# Side-chain swaps in a minibinder against a SnoaL-like polyketide cyclase

The site on this SnoaL-like polyketide cyclase from Micromonosporaceae posed a problem of mixed chemistry. Nonpolar side chains lay among charged groups and loops rich in glycine and proline, where much of the surface is bare backbone. Any partner covering such a surface displaces water from oily and polar groups alike.

Target sequence: MNDVEAAARRFIADVWNAQREESAYELVAAGCPGLGGTGPEAALAWHRQRRAAFPDLRYKIVDVLAADGRVAVRWRAAGTQTGPFGPVPPTGRVASFSGATFLRFDSAGRIVDVWHATELFQLLQQLGVEMLPPVTGP

Starting design, a 64-residue helical minibinder: SQLEADKAELRKIGRQIEETKDKMAAGMASDDENANDKLEALFITLVYLRSEYAKLAKKVKRNQ

In silico complex, binder last:
Amino acid sequence: MNDVEAAARRFIADVWNAQREESAYELVAAGCPGLGGTGPEAALAWHRQRRAAFPDLRYKIVDVLAADGRVAVRWRAAGTQTGPFGPVPPTGRVASFSGATFLRFDSAGRIVDVWHATELFQLLQQLGVEMLPPVTGP
Amino acid sequence: SQLEADKAELRKIGRQIEETKDKMAAGMASDDENANDKLEALFITLVYLRSEYAKLAKKVKRNQ
């Protein structure tokens, strides 16, 4: 197995699914950009937002591509919204959504860059947020 | 009255929408690598506020 592919899979399994946040300090470089800064804590912040909204959240890897120190992961996630998701109050609804995470590794095998894309419209619709066309008012 | 309270709430939500748009514009002008996560949070907020505005605006229109 490619060392960086194994590290990417471990990041999702241990840090996201198993919530072993200490594993992020083993896997993420100090300079890795994230929410509100750099390093393991900043990289964790993206997942913490989702975990707070969906305490039972589970991710499933559906595809992985690894080349040249980079890994792209396509995933699906599901959970029950029992906490706030940003401004969206708890709805009690089950949501299932998809996304992708792109990881870049340094020569020491640590994550130095993370980029996420989430199908947010799919997610927000399931939480009861109406998708509206552009209007002249707000 | 409830109608006057609902109209006041519409104005409040409208201001919040404009503030959110201004923050998004500022974030889009930034070269900060961390800006994507901030823009995502602002986007979620904007979509939610527009949804709430539309629901309340319909209620106000029915009651006029």

All structures and binding outcomes described here were predicted, with no experimental measurements behind them. Each mutant was made from, and compared with, the best design available at that point, called the parent sequence. All swaps were made in the binder.

1. Lys58→Arg changed a residue late in the binder's second helix that only grazed target Glu130. The swap was predicted to improve binding, and this mutant became the parent sequence. Arg58 formed a salt bridge with that glutamate, while binder Lys55 gained a hydrogen bond to the backbone of target Gly128. Arginine's longer reach and broad charged tip probably made the carboxylate easier to engage.

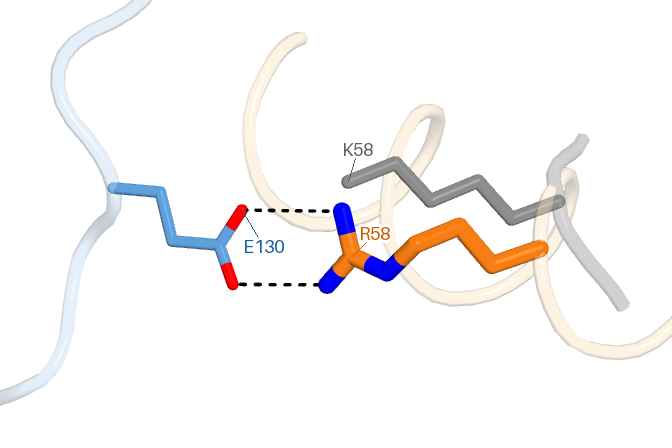
Lys58→Arg beside target Glu130, with the old side chain in gray, the new one in orange and the target in blue. Here and below, any dashes link polar atoms that lie close in one sampled model; only those that persist from model to model count as bonds in the text.

2. Asp37→Glu lengthened an acidic side chain that rested against target Leu35, early in the second helix. The calculation showed no clear preference, so Asp37 stayed. Glu37 kept the packing and hydrogen-bonded to the leucine's backbone. Aspartate had made such a bond in the starting design, which suggested that extra length offered little.

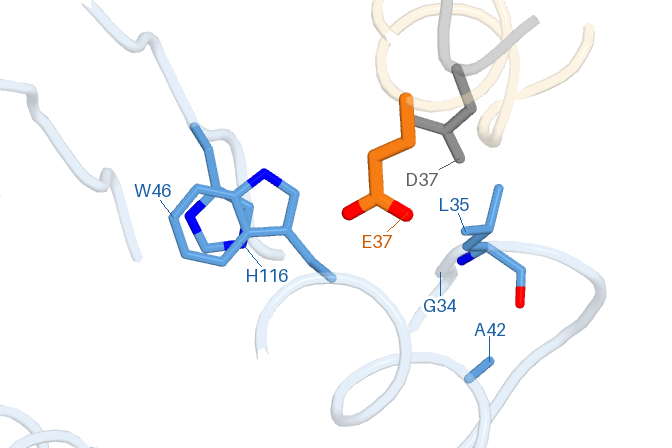
Asp37→Glu with target Gly34, Leu35, Ala42, Trp46 and His116.

3. Val47→His replaced a small nonpolar residue midway along the second helix, in contact with target Leu124 and Met131. The mutant was favored by the calculation and carried forward. His47 lay against target Met131. Elsewhere, binder Asn36 engaged target Trp115 and the backbone of target His116, and binder Glu40 hydrogen-bonded to target Trp46, although binder Asp37, Phe43 and Ala54 lost some packing. The benefit may have come from a reseating of the helix more than from histidine's own contacts.

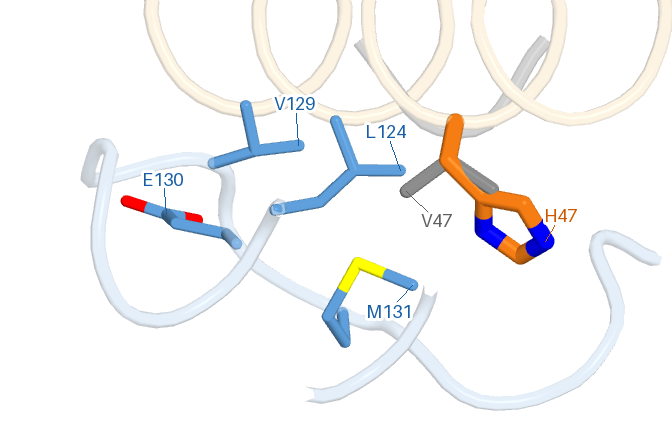
Val47→His among target Leu124, Val129, Glu130 and Met131.

4. Arg58→Val put a short, branched side chain in place of the salt-bridge partner of target Glu130. By the model, this mutant was less likely to bind, and it was set aside. Val58 had no lasting contact with the target, and the recently gained contacts of binder Asn36 and Glu40 disappeared. As in the comparison with lysine, the position appeared to reward a positive charge able to reach the glutamate.

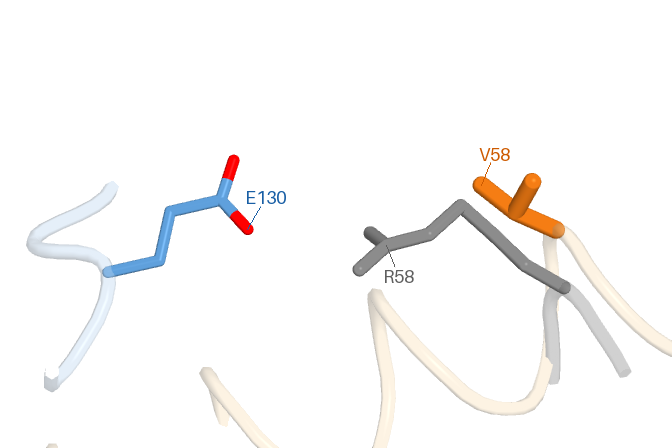
Arg58→Val next to target Glu130.

5. Arg50→Val altered a second-helix residue that lay along target Leu132 and hydrogen-bonded to the backbone of target Pro133. The swap was predicted to be highly damaging and was not kept. Val50 still touched the leucine, but the hydrogen bond was gone, and binder Phe43 parted from target Met131. Nonpolar contact alone seemed a poor substitute for a long side chain that could donate to a backbone carbonyl.

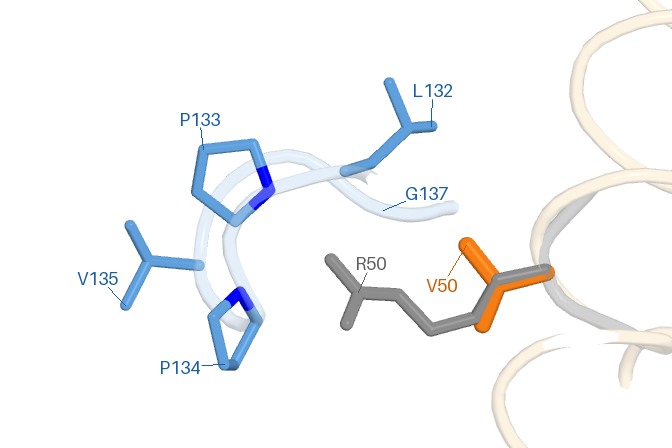
Arg50→Val alongside target Leu132, Pro133, Pro134 and Val135.

6. Glu18→Ile and Ser51→Tyr were made together. Glu18, in the first helix, just brushed target Pro138, while Ser51, in the second, sat against target Val129 and Glu130 and hydrogen-bonded to the latter's backbone. The calculation strongly disfavored the pair, and neither was retained. Ile18 settled on target Pro138, and Tyr51 added contact with target Leu132 and bonded instead to the backbone of target Gly128. Binder Arg50 lost its bond to target Pro133. The bulky tyrosine may have displaced its neighbors, but its effect was not isolated.

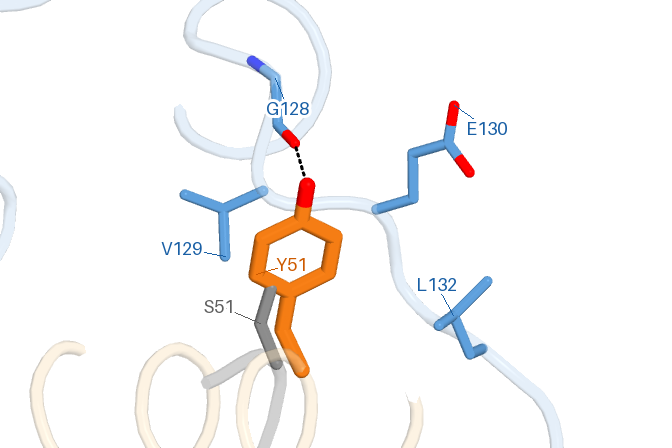
Ser51→Tyr with target Gly128, Val129, Glu130 and Leu132.

7. Thr45→Phe enlarged a second-helix residue that scarcely reached target Pro87. This was predicted to impair binding severely, leaving the parent sequence unchanged. The ring did pack against the proline, and binder Asp37 gained contact with target Leu35, but binder Glu40 and Phe43 lost contacts with target Trp46 and Met131, respectively. A rigid ring at the edge of the interface may have shifted the helix unfavorably.

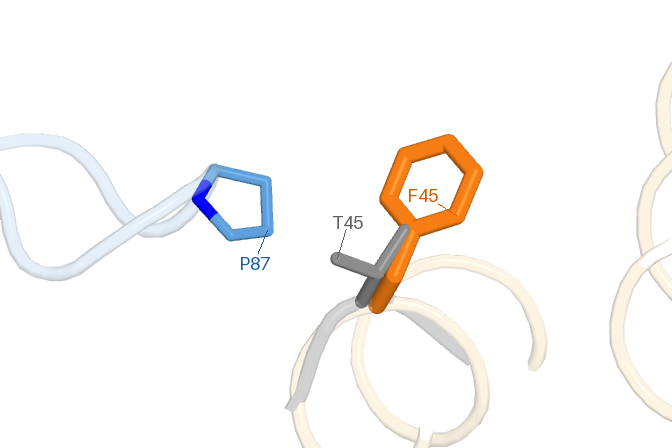
Thr45→Phe beside target Pro87.

8. Tyr48→Phe removed the hydroxyl from a second-helix ring lying across target Pro87, Val88 and Pro89. The swap was predicted to be tolerated, with no clear gain, and Tyr48 remained. Phe48 covered the same residues, suggesting that the ring provided most of what mattered in this background. The bond from binder Glu40 to target Trp46 was lost at no evident cost.

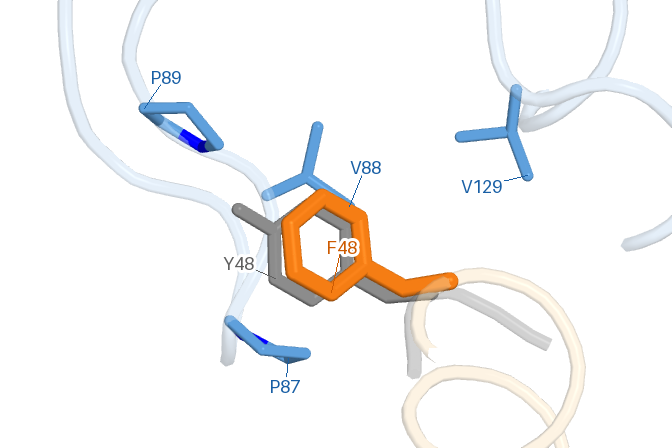
Tyr48→Phe with target Pro87, Val88, Pro89 and Val129.

9. Ile44→Phe introduced an aromatic ring where the second helix met target Phe85, Pro87 and Leu120. The model rated this mutant far less likely to bind, and it was dropped. It could not be placed reliably on the target, so no new contacts could be assigned. Since both side chains are hydrophobic, a mismatch of size or shape was a plausible cause.

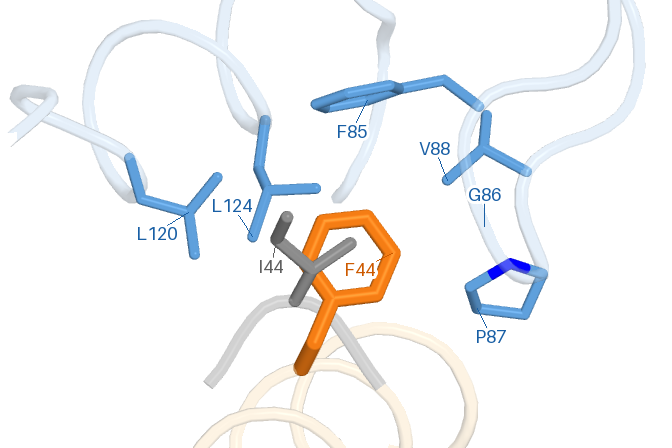
Ile44→Phe with target Phe85, Pro87, Val88, Leu120 and Leu124.

10. Glu33→Pro was combined with Phe43→Gln. Binder Glu33, in the loop before the second helix, made only glancing contact with target Pro33, and Phe43, within that helix, leaned on target Leu120, Leu124 and Met131. The combination was predicted to be highly advantageous and became the parent sequence. The new proline packed against target Pro33, while Gln43 kept only target Leu120. Binder Asn34 gained hydrogen bonds to the backbone of target Leu35 and Gly36. Proline may have stiffened the loop and positioned that asparagine, or glutamine may have let the helix settle differently; neither swap was tested alone.

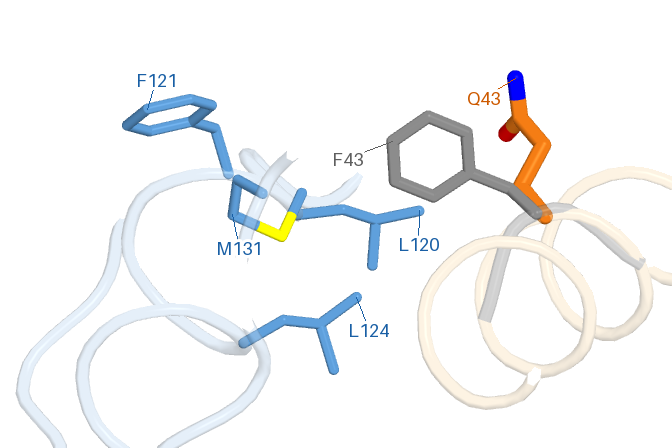
Phe43→Gln among target Leu120, Phe121, Leu124 and Met131.

11. Asn36→His changed a residue near the start of the second helix that lay against target Trp115 and hydrogen-bonded both to it and to the backbone of target His116. The mutant was disfavored by the calculation and not carried forward. His36 preserved the packing and the backbone bond but not the bond to the tryptophan, and binder Asn34 let go of target Leu35 and Gly36. The larger ring probably fitted this polar network less precisely.

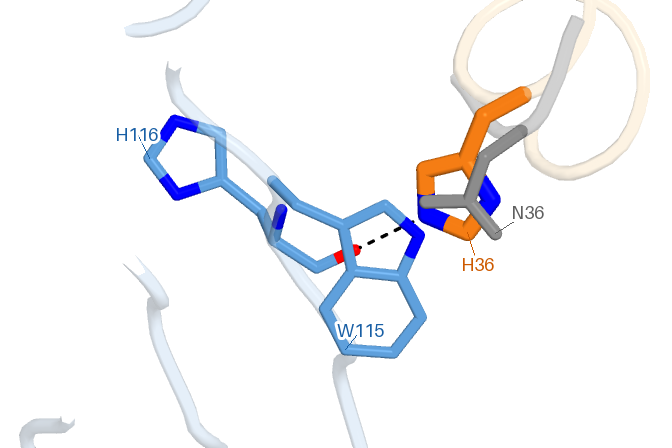
Asn36→His beside target Trp115 and His116.

12. His47→Tyr accompanied Arg50→Leu. In the parent sequence, His47 touched target Leu124 and Met131, and binder Arg50 lay on target Leu132 and bonded to the backbone there and at target Pro133. A large impairment of binding was predicted, and both swaps were discarded. Tyr47 kept histidine's packing partners, whereas Leu50 made no persistent contact, and binder Asn34 lost its bonds to target Leu35 and Gly36. Mutant 5 pointed to the missing arginine as a likely cause, though a cost from tyrosine could not be excluded.

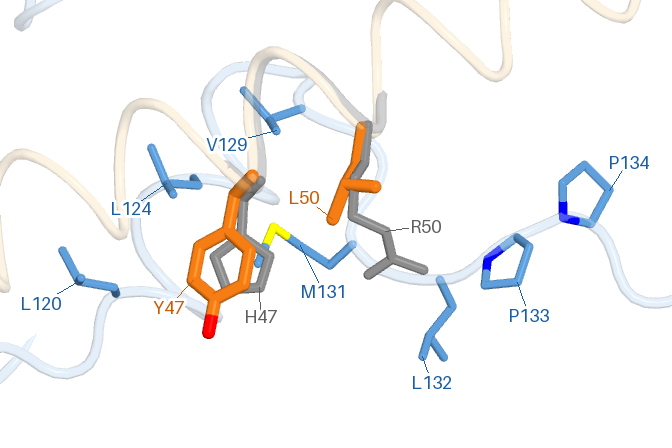
His47→Tyr and Arg50→Leu with target Leu124, Met131, Leu132 and Pro133.

13. Glu40→Ile replaced a second-helix carboxylate that formed a salt bridge with target Arg50, hydrogen-bonded to target His116 and Thr118, and rested on target Leu120. The calculation heavily disfavored the swap, so Glu40 was retained. No dependable bound arrangement emerged for the mutant. Isoleucine's side chain can neither pair with a charge nor accept hydrogen bonds, so it would presumably have left this polar cluster unsatisfied.

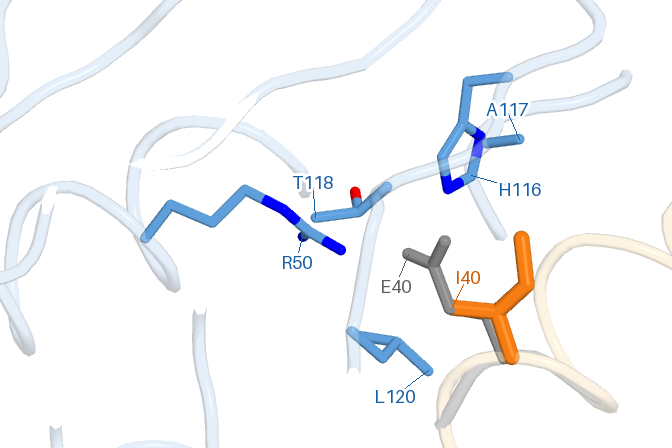
Glu40→Ile, overlaid on the parent sequence's pose, with target Arg50, His116, Ala117, Thr118 and Leu120.

14. Lys12→Arg was paired with Asn36→Ser. Lys12, in the first helix, had no regular partner on the target, while Asn36 bonded to target Trp115 and His116. This mutant was less likely to bind, by the model, and was not adopted. Arg12 likewise found no partner, Ser36 only skimmed the tryptophan, and binder Asn34 again released target Leu35 and Gly36. Serine's short reach seemed the likelier explanation, although the swaps were not separated.

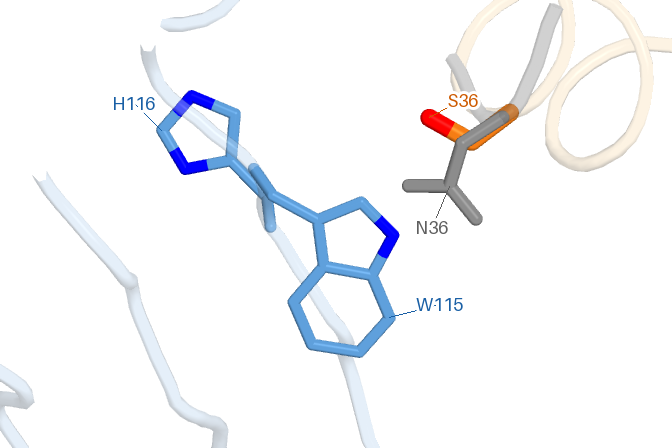
Asn36→Ser near target Trp115 and His116.

15. Thr45→Lys placed a long, charged side chain at the position bordering target Pro87. Predicted binding was essentially unchanged, and threonine stayed. Both Lys45 and binder Ile44 now lay against the proline. Phenylalanine had also reached it in mutant 7, so that contact alone did not explain the outcomes; a flexible chain may simply have been easier to accommodate than a ring.

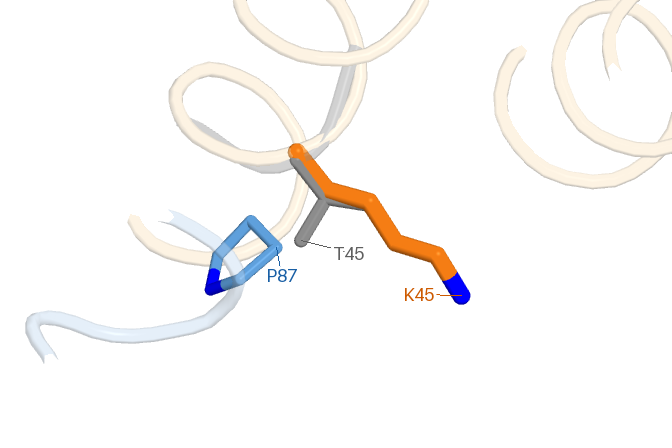
Thr45→Lys next to target Pro87.

16. Tyr48→Phe was repeated in the parent sequence that now carried Pro33 and Gln43, where the tyrosine still spanned target Pro87, Val88 and Pro89. Here the swap was predicted to impair binding and was rejected. Phe48 kept the same partners, and the contacts offered no explanation. The contrast with mutant 8 suggested that tolerance of a swap need not transfer between backgrounds.

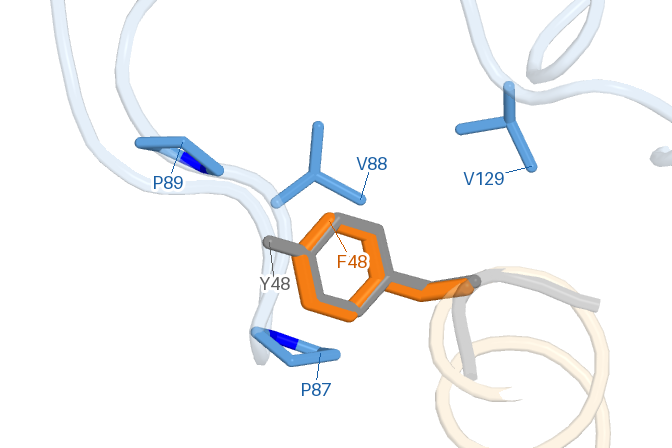
Tyr48→Phe alongside target Pro87, Val88, Pro89 and Val129.

17. Thr45→Phe and Arg50→Val together replaced the threonine at the fringe of target Pro87 and the arginine bonded to the backbone of target Leu132 and Pro133. The pair was predicted to be very damaging and went no further. Phe45 packed against target Pro87, but Val50 hardly met the target, and binder Asn34 lost its hold on target Leu35 and Gly36. Each swap had been strongly disfavored alone in an earlier parent sequence, so both probably contributed.

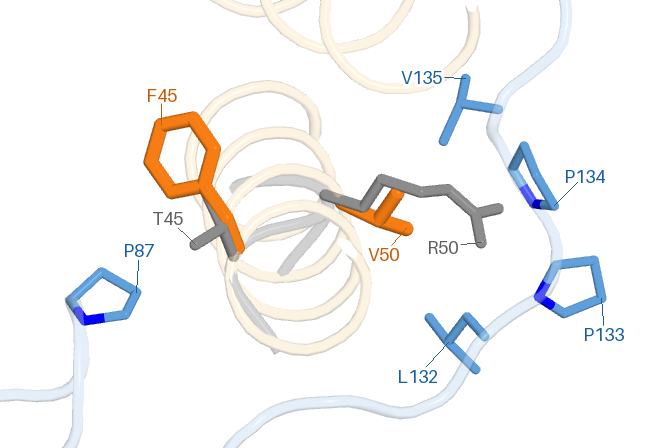
Arg50→Val and Thr45→Phe with target Pro87, Leu132, Pro133, Pro134 and Val135.

18. Asp37→Gly came with Arg50→Lys. Asp37 by now touched target Leu35 and hydrogen-bonded to target Trp46, His116 and the Gly36 backbone, while binder Arg50 held the backbone of target Leu132 and Pro133. The calculation disfavored this mutant, and the parent sequence stood. Both new residues made only marginal contact, and the bonds from binder Asn34 to target Leu35 and Gly36 disappeared. Positive charge alone apparently did not reproduce arginine's hydrogen bonding, and glycine may also have loosened the helix, but the cost could not be divided between them.

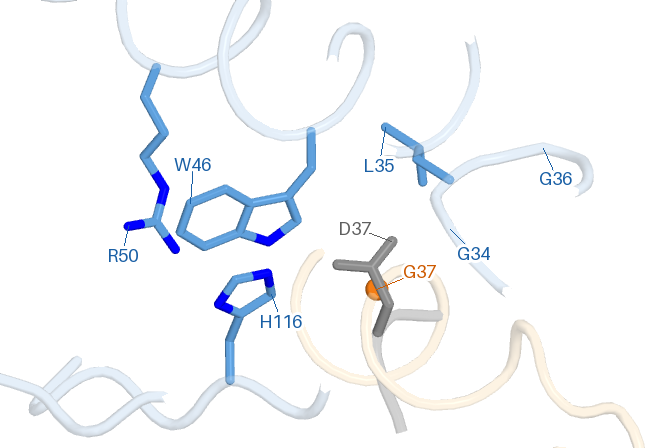
Asp37→Gly among target Leu35, Gly36, Trp46, Arg50 and His116.

19. Asn36→Ile exchanged the amide bonded to target Trp115 and His116 for a hydrocarbon of similar size. By the model, the mutant was much less likely to bind, and it was not kept. Ile36 stayed against the tryptophan but made no hydrogen bonds to the target, and binder Asn34 separated from target Leu35 and Gly36. Together with the histidine and serine mutants, this suggested that the position needed both asparagine's dimensions and its polarity.

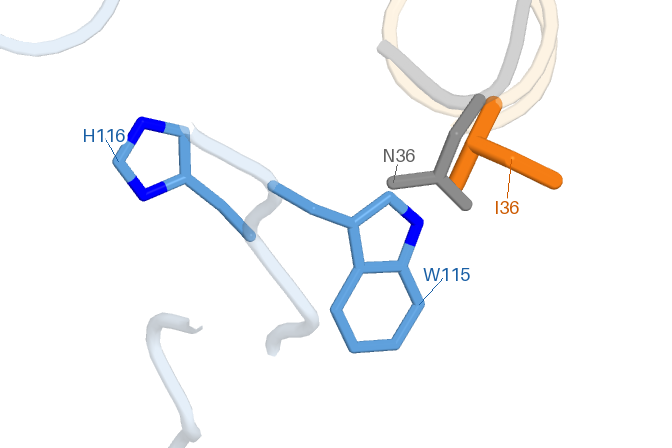
Asn36→Ile with target Trp115 and His116.

The best design overall carried Glu33→Pro, Phe43→Gln, Val47→His and Lys58→Arg. The calculation favored it by a wide margin over the starting design, and its interface was predicted with confidence.

Final sequence: SQLEADKAELRKIGRQIEETKDKMAAGMASDDPNANDKLEALQITLHYLRSEYAKLARKVKRNQ

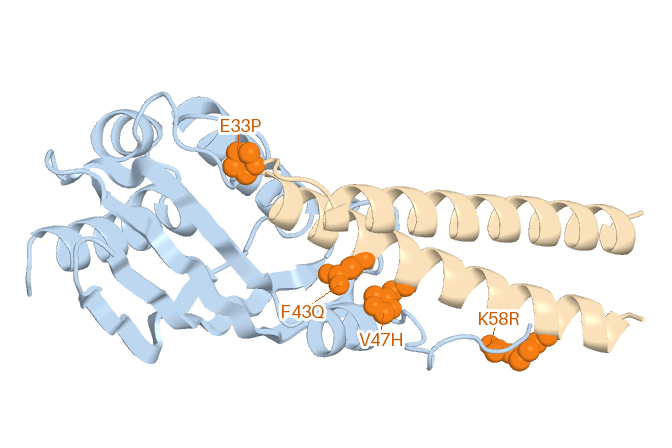
The whole final complex, with the target in pale blue, the binder in pale orange and the side chains that differ from the start as orange spheres.

Against this target, the predictions favored a helix with a nonpolar middle and closely fitted polar contacts toward both ends. At its beginning, they favored amides and acids. Binder Asn34 bonded to the target backbone from Gly34 to Gly37, Asn36 to target Trp115 and His116, and Asp37 to target Gly36, Trp46 and His116. Binder Glu40 paired with target Arg50 and bonded to target His116 and Thr118. Proline at binder position 33 and glutamine at 43 were supported only as a pair.

Further along, the preferred binder residues were isoleucine at 44, against target Phe85 and Leu120, histidine at 47, against target Leu124 and Met131, and tyrosine at 48, across target Pro87 to Pro89. Toward the far end, the predictions favored arginine at 50 for the backbone of target Leu132 and Pro133, and arginine at 58 for the charge of target Glu130. Less directly, they supported a small hydrogen-bonding residue at 51.

The calculations argued against nonpolar replacements at binder positions 36, 40, 50 and 58, and against large aromatic rings at 44, 45 and possibly 51. Extra nonpolar contact was no guarantee of better predicted binding, and the favored side chains were generally those with the reach and chemistry to satisfy the target's exposed backbone and charges.